# Substitutions in a minibinder against bacteriohemerythrin

Target, bacteriohemerythrin from Bacillota (possibly one domain of it): MIQWKESYRLGIEEIDEQHKKLFEIANRAYELLKNDFVTDKYDRIVDIIEELKDYAVYHFSFEEKYMASIKYRKLFSHKVIHDDFIAKINEVDLDNVDESQDEYLLGILDFVVQWIEQHILGTDRQYVS

Starting binder, 63 residues: MSSFSEKLKEAAEILRELLEEFPGIDTEDFLDDFVDYFGDDEDEEEKEELKEFLKEMIKELRR

A model of the two together, with the target as the first chain:
Amino acid sequence: MIQWKESYRLGIEEIDEQHKKLFEIANRAYELLKNDFVTDKYDRIVDIIEELKDYAVYHFSFEEKYMASIKYRKLFSHKVIHDDFIAKINEVDLDNVDESQDEYLLGILDFVVQWIEQHILGTDRQYVS
Amino acid sequence: MSSFSEKLKEAAEILRELLEEFPGIDTEDFLDDFVDYFGDDEDEEEKEELKEFLKEMIKELRR
């Protein structure tokens, strides 16, 4: 159910595509979690969450390079925000997830998606004015 | 471990990474940004100490 919205568009093609990719990865995990016909979905959802984390690291690096190229004066605090998010994702315990933990995985996905949305609409939008 | 010491360690690591990747970056903007973001008190003396500490770190990193 999580989809890219035009309200997220910043106007920087590569960054907009990367933001779309973040939502696409997250949506794959949501769709698997809802699917009662997949017997090994929890391991696969964990793999997707790791994929999402890896892509976020790549995307944040790209975004920080863009901010540096335009001499964005809040690059430092923006990078702190990126690093804090990655640290929070790294604290999530994914080693013992099983079929009794649907709400746990949903909570992780909800946290990630809400963070991404608010980051784009609030924090990222500041560097495109 | 104090909140102040922890903030300084975090700022130092981030500044080092940014200066290594972008050596021509305007550090004055970063110092102002740091004080605005991490300044959790209104004491001008403490803000100035943070700035001076970071200025010295930048000199060390650029040697």
């Amino acid at each position: 159910m999580i989809q890219w919205k035009e309200s997220y568009r910043l106007g920087i093609e590569e960054i907009d595509e990367q933001h779309k990719k973040l939502f696409e990865i997250a949506n794959r995990a949501y769709e698997l979690l809802k699917n009662d016909f997949v017997t090994d979905k929890y391991d696969r959802i964990v793999d997707i969450i790791e994929e999402l984390k890896d892509y976020a690291v790549y995307h944040f690096s790209f975004e920080e390079k863009y901010m540096a190229s335009i001499k964005y004066r809040k690059l430092f605090s923006h990078k702190v925000i990126h690093d804090d998010f990655i640290a929070k994702i790294n604290e999530v315990d994914l080693d013992n997830v099983d079929e009794s933990q649907d709400e746990y995985l949903l909570g992780i996905l909800d946290f990630v998606v809400q963070w991404i949305e608010q980051h784009i609409l609030g924090t990222d939008r500041q560097y495109v004015s | 471990m104090s909140s102040f010491s922890e903030k300084l360690k975090e700022a130092a690591e981030i500044l080092r990474e940014l200066l290594e990747e972008f050596p021509g970056i305007d550090t004055e903007d970063f110092l102002d940004d740091f004080v605005d973001y991490f300044g959790d008190d209104e004491d001008e003396e403490e803000k100035e100490e943070l700035k001076e500490f970071l200025k010295e770190m930048i000199k060390e990193l650029r040697r």

The site spans target residues Glu64 to Asp84, two helical stretches and the loop between them. Nonpolar Leu75, Phe76 and Val80 lie among basic residues such as Arg73, Lys74 and Lys79. The binder faces them with its first two helices and their connecting loop.

All structures and outcomes here come from computation, and none from experiment. Every substitution is in the binder, and each trial is built on and compared with the reference, the best design so far.

## 1. Position 33

Aspartate 33 changes to glutamine in helix 2. The aspartate touches target Lys74 and hydrogen-bonds to the Ser77 side chain and the backbone of Phe76 and Ser77.

This is predicted to be very harmful and is dropped. The variant cannot be placed reliably on the target. Glutamine, longer and neutral, probably cannot reproduce the short carboxylate's hydrogen bonds.

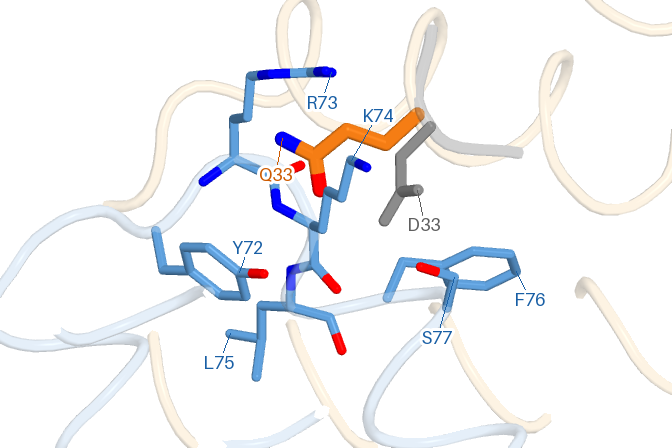
Aspartate 33 to glutamine, overlaid on the reference pose near target Phe76 and Ser77, with the old side chain gray, the new orange and target residues blue. These views use one predicted model apiece and draw its polar contacts as dashes; only those that persist from model to model count as bonds in the text.

## 2. Position 21

Glutamate 21, which rests against target Lys65 from helix 1, changes to aspartate.

The substitution is predicted to be harmless but no improvement, so the reference stands. The shorter Asp21 makes no lasting contact, suggesting that touching Lys65 contributes little.

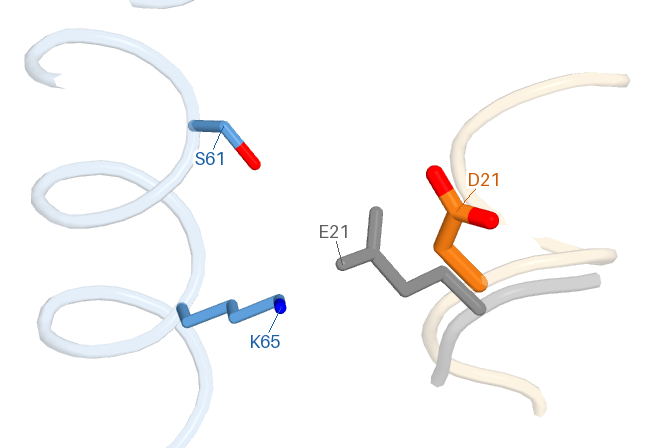
Glutamate 21 to aspartate, with target Ser61 and Lys65.

## 3. Position 21

Glutamate 21, still beside target Lys65, changes to asparagine.

This is expected neither to help nor to hurt, and glutamate stays. Asn21 also loses touch with the target, so even the charge seems dispensable here.

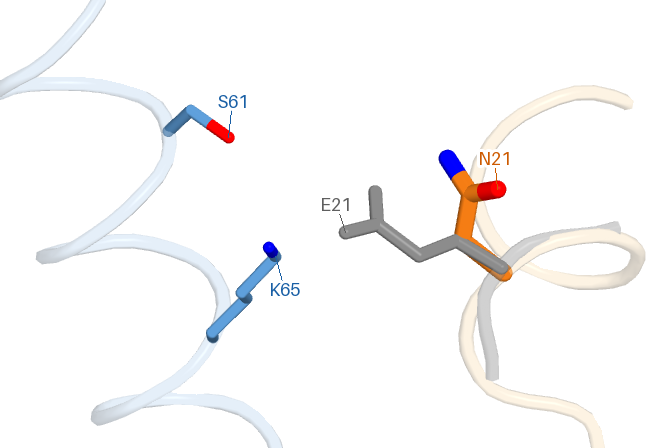
Glutamate 21 to asparagine, with target Ser61 and Lys65.

## 4. Positions 10, 21, 33 and 37

This trial changes glutamate 10 to leucine, glutamate 21 to tryptophan, aspartate 33 to tryptophan and tyrosine 37 to glutamate. In helix 1, Glu10 sits near the like-charged target Asp84, and Glu21 meets target Lys65. In helix 2, Asp33 bonds to target Phe76 and Ser77, while Tyr37 touches target Ser77 and Val80.

The set is expected to hurt badly and is discarded. No dependable pose emerges. Losing the Asp33 bonds could be enough, though a new charge beside nonpolar Val80 may contribute.

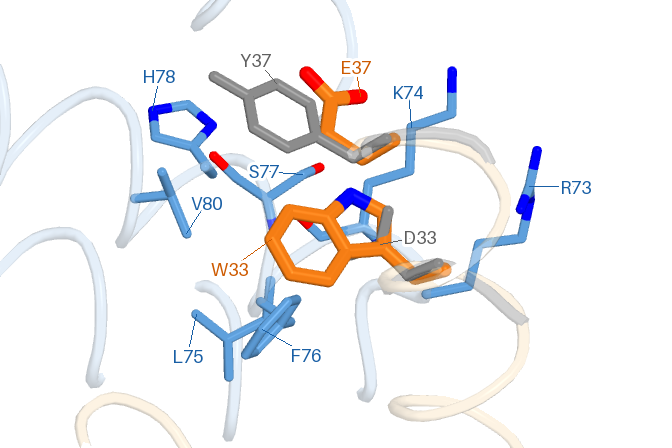
Aspartate 33 to tryptophan and tyrosine 37 to glutamate, overlaid on the reference pose near target Phe76, Ser77 and Val80.

## 5. Position 34

Phenylalanine 34, which lies against target Phe76 from helix 2, changes to isoleucine.

Predicted to be helpful, this becomes the reference. Ile34 still meets Phe76. Binder Tyr37 trades target Ser77 for Phe76, binder Phe30 replaces Asp29 against target Arg73, and binder Glu10 no longer lies close to target Asp84. The smaller, branched side chain may let its neighbours settle better around the target ring.

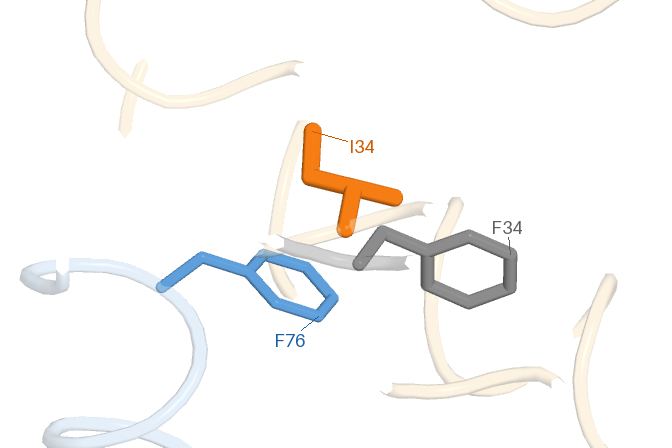
Phenylalanine 34 to isoleucine, with target Phe76.

## 6. Positions 15, 21, 22 and 34

The substitutions are leucine 15 to aspartate, glutamate 21 to tyrosine, phenylalanine 22 to leucine and isoleucine 34 to valine. Leu15, in helix 1, and Ile34 both contact target Phe76. Glu21 grazes target Lys65, and Phe22, in the loop, covers target Glu64, Lys65 and Ala68.

Together they are predicted to be very harmful, and none is kept. The binder's placement becomes uncertain. Putting charged Asp15 in the nonpolar cluster around Phe76 is a plausible cause, but it is not tested alone.

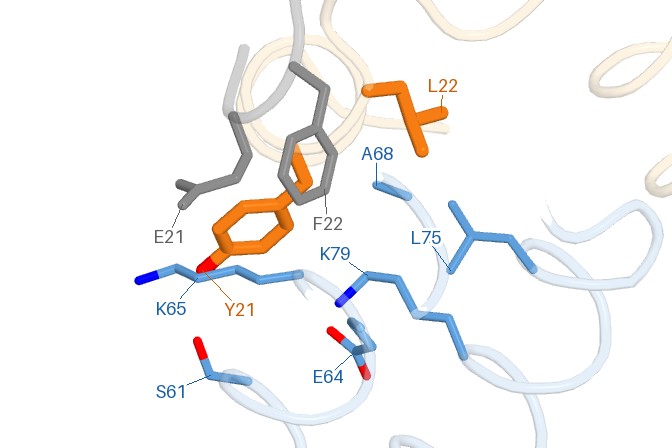
Glutamate 21 to tyrosine and phenylalanine 22 to leucine, overlaid on the reference pose near target Glu64, Lys65 and Ala68.

## 7. Positions 11, 29, 34 and 37

This trial changes alanine 11 to tryptophan, aspartate 29 to tyrosine, isoleucine 34 to tyrosine and tyrosine 37 to isoleucine. Ala11, in helix 1, joins Ile34 and Tyr37 around target Phe76, with Tyr37 also reaching target Val80. Asp29, in helix 2, skims target Lys71 and Arg73.

The combination is expected to hurt severely, leaving the reference in place. It yields no trustworthy pose. Large rings at 11 and 34 may crowd the space that Phe76 occupies.

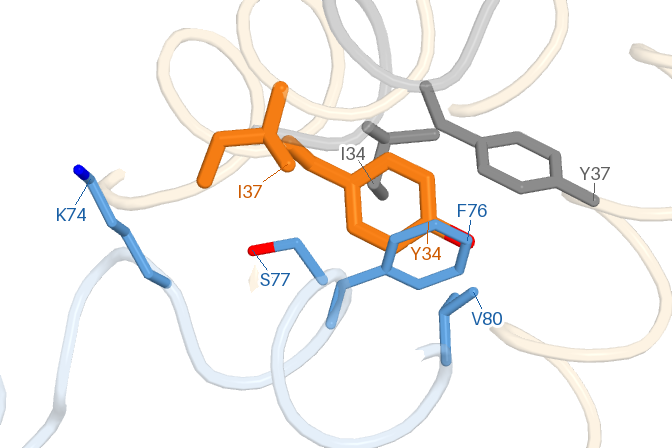
Tyrosine 37 to isoleucine and isoleucine 34 to tyrosine, overlaid on the reference pose near target Phe76 and Val80.

## 8. Position 34

Isoleucine 34, in contact with target Phe76, changes to leucine.

This is expected to hurt, so isoleucine stays. Leu34 keeps the contact, but binder Ala11 and Ile14 lose Phe76, and Leu18 loses target Leu75. Binder Tyr37 and Phe38 gain target Ser77 and Val80, respectively. Since the two side chains are isomers, shape probably matters: leucine's different branching may ease helix 1 away from the target.

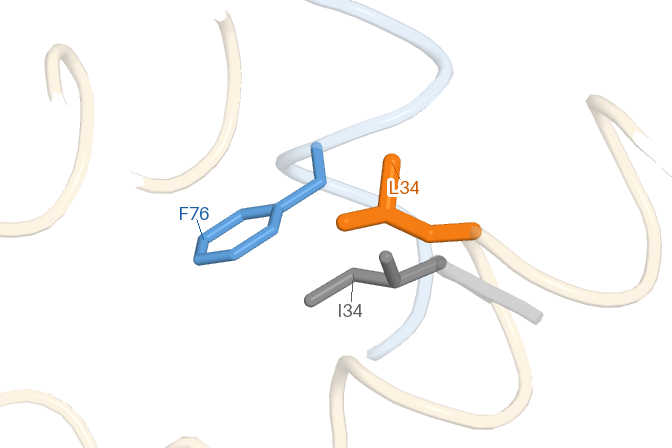
Isoleucine 34 to leucine, with target Phe76.

## 9. Position 30

Phenylalanine 30, which touches target Arg73 and Phe76 from helix 2, changes to tyrosine.

The substitution is predicted to be harmful and is set aside. Tyr30 keeps Arg73 but exchanges Phe76 for target Leu75. Binder Ala11 and Leu15 also lose Phe76, and Glu17 stops packing against target Lys79, although Phe38 gains Phe76 and Tyr37 gains target Ser77. With these neighbours, accommodating the hydroxyl may loosen helix 1's fit.

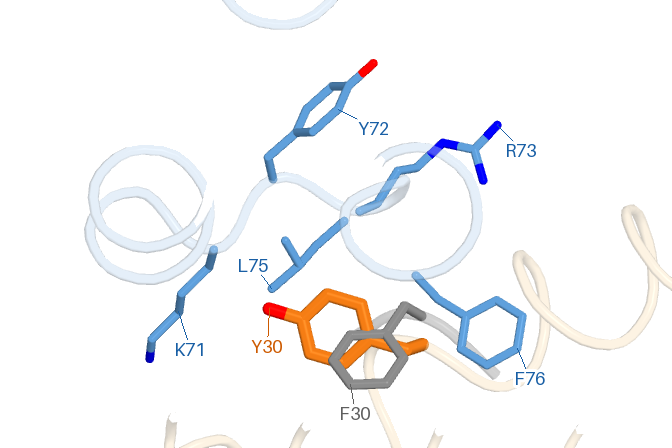
Phenylalanine 30 to tyrosine, with target Arg73, Leu75 and Phe76.

## 10. Position 17

Glutamate 17 changes to glutamine in helix 1. The glutamate forms a salt bridge with target Lys79 but lies near negatively charged target Asp83.

No real change is predicted, and the reference stands. Gln17 lies against Lys79 and hydrogen-bonds to it. Relief from repulsion may offset the lost salt bridge.

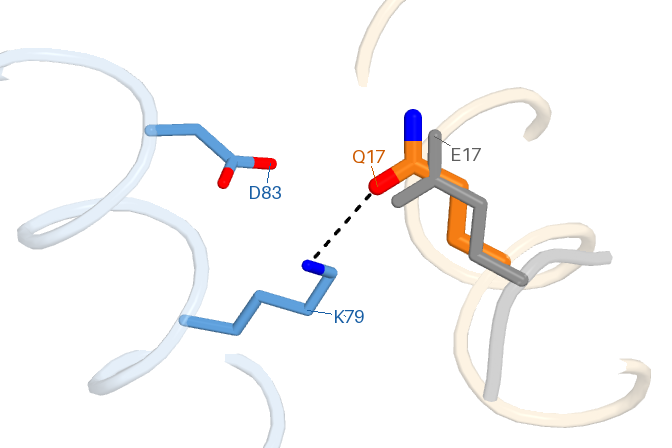
Glutamate 17 to glutamine, with target Lys79 and Asp83.

## 11. Positions 17, 18, 29 and 33

The substitutions are glutamate 17 to leucine, leucine 18 to isoleucine, aspartate 29 to threonine and aspartate 33 to leucine. Glu17 pairs with target Lys79, and its neighbour Leu18 touches target Leu75, Phe76 and Lys79. Asp29 brushes the target loop, while Asp33 bonds to target Phe76 and Ser77.

This set is predicted to be very harmful and is dropped. No reliable complex is obtained. Leucine's side chain cannot make the Asp33 hydrogen bonds, a likely cause, though the other substitutions may share the blame.

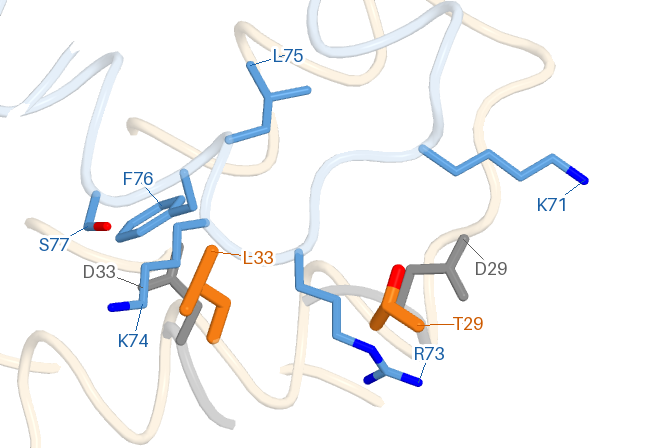
Aspartate 33 to leucine and aspartate 29 to threonine, overlaid on the reference pose near target Lys71, Arg73, Phe76 and Ser77.

## 12. Positions 14, 22, 30 and 34

This trial changes isoleucine 14 to glycine, phenylalanine 22 to leucine, phenylalanine 30 to tyrosine and isoleucine 34 to methionine. Ile14, in helix 1, contacts target Phe76, Lys79 and Val80, and Phe22 covers target Glu64, Lys65 and Ala68. Phe30 and Ile34 both meet Phe76.

Overall the set is predicted to be harmless, without benefit, and is not adopted. Gly14 only grazes Phe76, while Met34 maintains contact. Leu22 and Tyr30 reach target Leu75, Glu21 gains target Lys79, and Phe38 gains Phe76 as Ala11 and Leu15 lose it. Gains may balance losses, but the contacts do not clearly explain this tolerance.

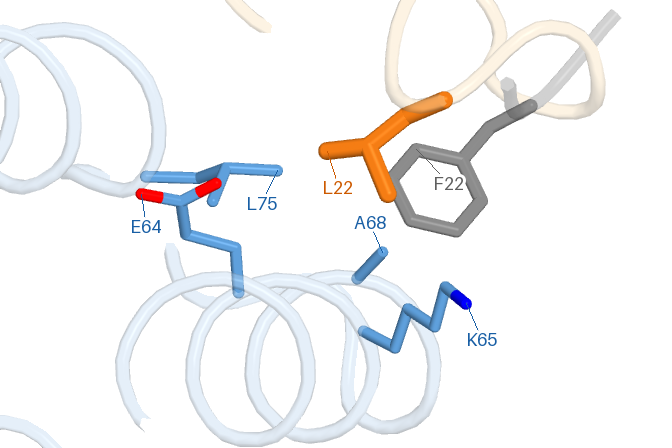
Phenylalanine 22 to leucine, with target Glu64, Lys65, Ala68 and Leu75.

## 13. Positions 18, 29, 30 and 63

The substitutions are leucine 18 to phenylalanine, aspartate 29 to leucine, phenylalanine 30 to tyrosine and arginine 63 to glutamine. Leu18 touches target Leu75, Phe76 and Lys79, Asp29 skims target Lys71 and Arg73, and Phe30 meets target Arg73 and Phe76. Arg63, at the binder's end, has no consistent target partner.

The combination is expected to help and becomes the reference. Phe18 keeps leucine's partners, Leu29 settles against Lys71 and Arg73, Tyr30 meets Arg73 and Leu75, and Gln63 remains unengaged. Binder Glu21 gains a salt bridge to Lys79 and Phe22 reaches Leu75, while binder Ala11 and Ile14 lose contacts.

Tyr30 alone is predicted to be harmful in trial 9, so its companions apparently outweigh or accommodate it. Fuller nonpolar packing from Phe18 and Leu29 is plausible, but neither is isolated.

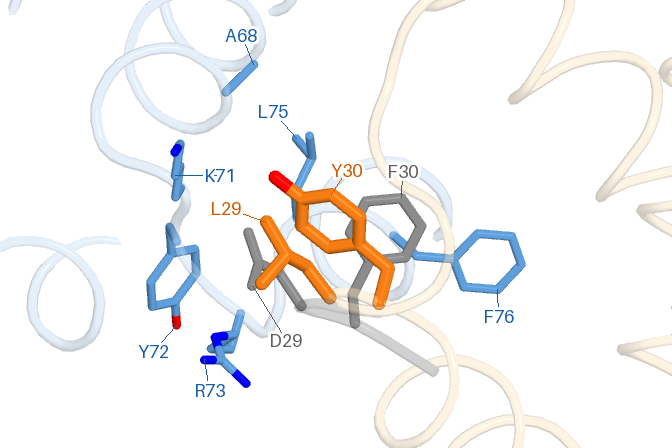
Phenylalanine 30 to tyrosine and aspartate 29 to leucine, with target Lys71, Arg73 and Leu75.

## 14. Positions 29, 30, 33 and 37

This trial changes leucine 29 to isoleucine, tyrosine 30 to phenylalanine, aspartate 33 to glutamate and tyrosine 37 to phenylalanine, all in helix 2. Leu29 and Tyr30 together cover target Lys71, Arg73 and Leu75. Asp33 bonds to target Phe76 and Ser77, and Tyr37 touches target Phe76 and Val80.

Though chemically conservative, the set is expected to hurt greatly and is discarded. The pose becomes unreliable. Glu33 retains the charge, but its extra methylene may misplace the carboxylate; the other substitutions could also contribute.

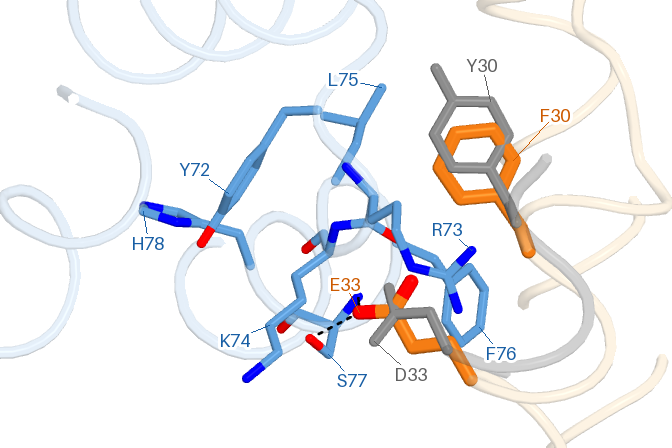
Aspartate 33 to glutamate and tyrosine 30 to phenylalanine, with target Arg73, Leu75, Phe76 and Ser77.

## 15. Position 37

Tyrosine 37, lying against target Phe76 and Val80, changes to tryptophan.

This is predicted to be very harmful, so tyrosine stays. The binder adopts a different pose, with Trp37 against target Lys71, Tyr72 and Phe76. The larger ring system may not fit the original space beside Val80.

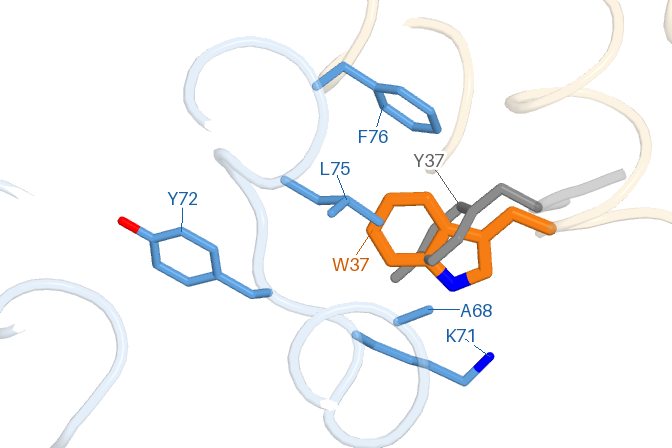
Tyrosine 37 to tryptophan, with the old binder overlaid on the new pose near target Lys71, Tyr72 and Phe76.

## 16. Positions 14, 30, 33 and 38

The substitutions are isoleucine 14 to leucine, tyrosine 30 to aspartate, aspartate 33 to serine and phenylalanine 38 to glutamine. Ile14 and helix 2's Phe38 touch target Phe76, Tyr30 meets target Arg73 and Leu75, and Asp33 bonds to target Phe76 and Ser77.

They are expected to hurt badly, and none is kept. Asp30 takes over the hydrogen bonds, and Leu14 touches target Phe76 and Val80, but Ser33 and Gln38 scarcely reach the target. Binder Glu21, Leu29 and Tyr37 lose contacts. Moving the aspartate one helical turn probably pulls the surrounding packing out of register.

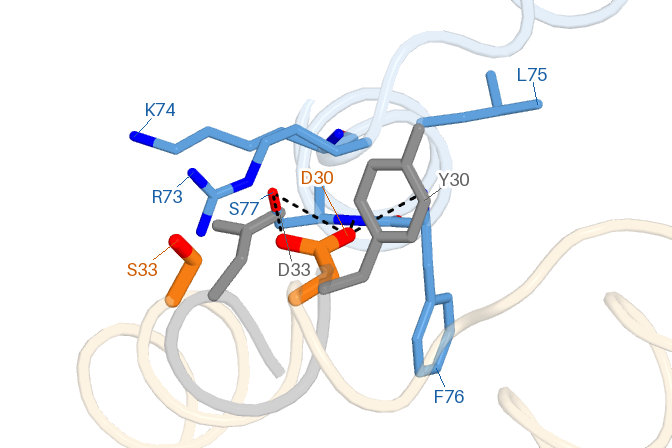
Tyrosine 30 to aspartate and aspartate 33 to serine, with the old binder overlaid on the new pose near target Lys74, Phe76 and Ser77.

## 17. Positions 15, 21, 25 and 29

This trial changes leucine 15 to phenylalanine, glutamate 21 to glutamine, isoleucine 25 to threonine and leucine 29 to alanine. Leu15 and the loop's Ile25 lightly touch target Phe76 and Leu75, respectively. Glu21 pairs with target Lys79, and Leu29 rests on target Lys71 and Arg73.

Predicted to be harmful, the set is dropped. Phe15 lies against Phe76 and Gln21 hydrogen-bonds to Lys79, but Thr25 and Ala29 make no lasting contact, and binder Tyr37 loses Phe76. Reduced nonpolar cover around the target loop may be responsible.

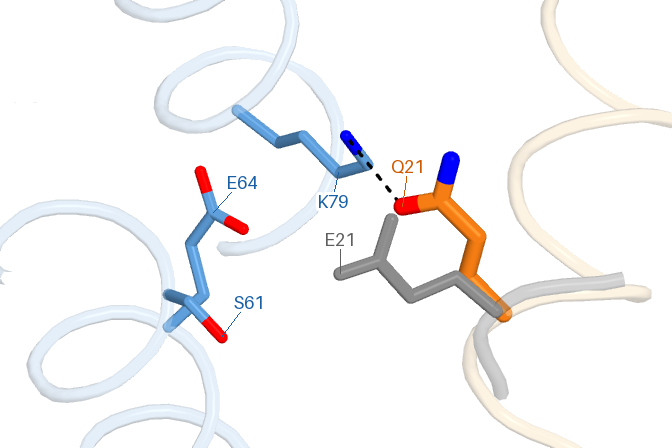
Glutamate 21 to glutamine, with target Ser61, Glu64 and Lys79.

## 18. Position 17

Glutamate 17, which has no persistent target contact in the current reference, changes to histidine.

The substitution is expected to help, and the variant becomes the reference. His17 hydrogen-bonds to both target Lys79 and Asp83. Binder Glu21 loses its salt bridge to Lys79 but also its proximity to like-charged target Glu64. Histidine can donate and accept hydrogen bonds, and its geometry may suit this pair; glutamine, on an earlier reference, bonds only to Lys79.

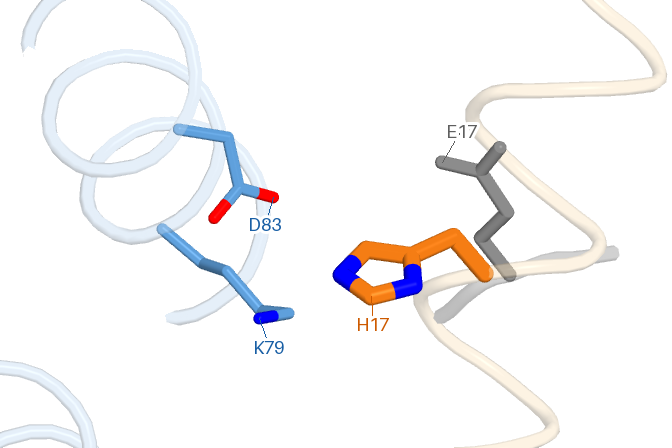
Glutamate 17 to histidine, with target Lys79 and Asp83.

## The final design and what the target favors

The best design overall comes from trial 18: MSSFSEKLKEAAEILRHFLEEFPGIDTELYLDDIVDYFGDDEDEEEKEELKEFLKEMIKELRQ

It carries Ile34 from trial 5, Phe18, Leu29, Tyr30 and Gln63 from trial 13, and His17. Together these are predicted to be very helpful relative to the start, and the interface is modelled with confidence.

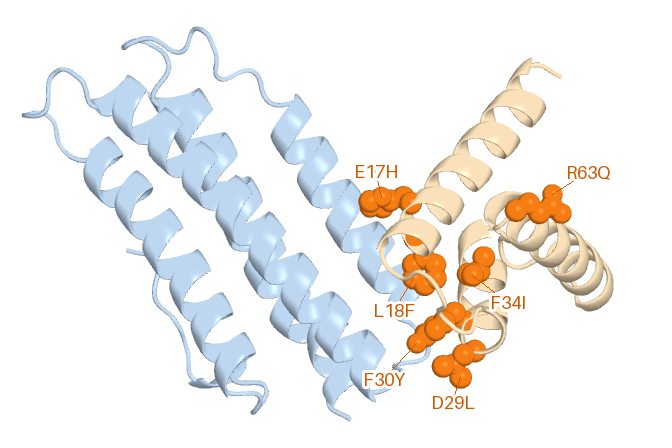
The final complex, with the target pale blue, the binder pale orange and side chains that differ from the start as orange spheres.

The predictions favor a short carboxylate at binder position 33, hydrogen-bonded to target Ser77 and the backbone of Phe76 and Ser77. Every variant lacking Asp33 fares far worse, although only glutamine is tested alone. They also favor a fitted nonpolar cradle for target Phe76, built from binder Ile14, Leu15, Phe18, Ile34, Tyr37 and Phe38, with isoleucine preferred to phenylalanine or leucine at 34.

Around that core, the favored design covers target Leu75 with Phe18, Phe22 and Tyr30, and target Lys71 and Arg73 with Leu29. Support for Phe18, Leu29 and Tyr30 comes only as a group. At the polar edge, histidine at 17 suits target Lys79 and Asp83, while position 21 tolerates smaller polar residues in the starting design.

The predictions argue against replacing or relocating Asp33, placing tryptophan at 37, or introducing Tyr30 by itself. Less directly, they also discourage adding charge to the cradle or crowding it with large rings at 11 and 34.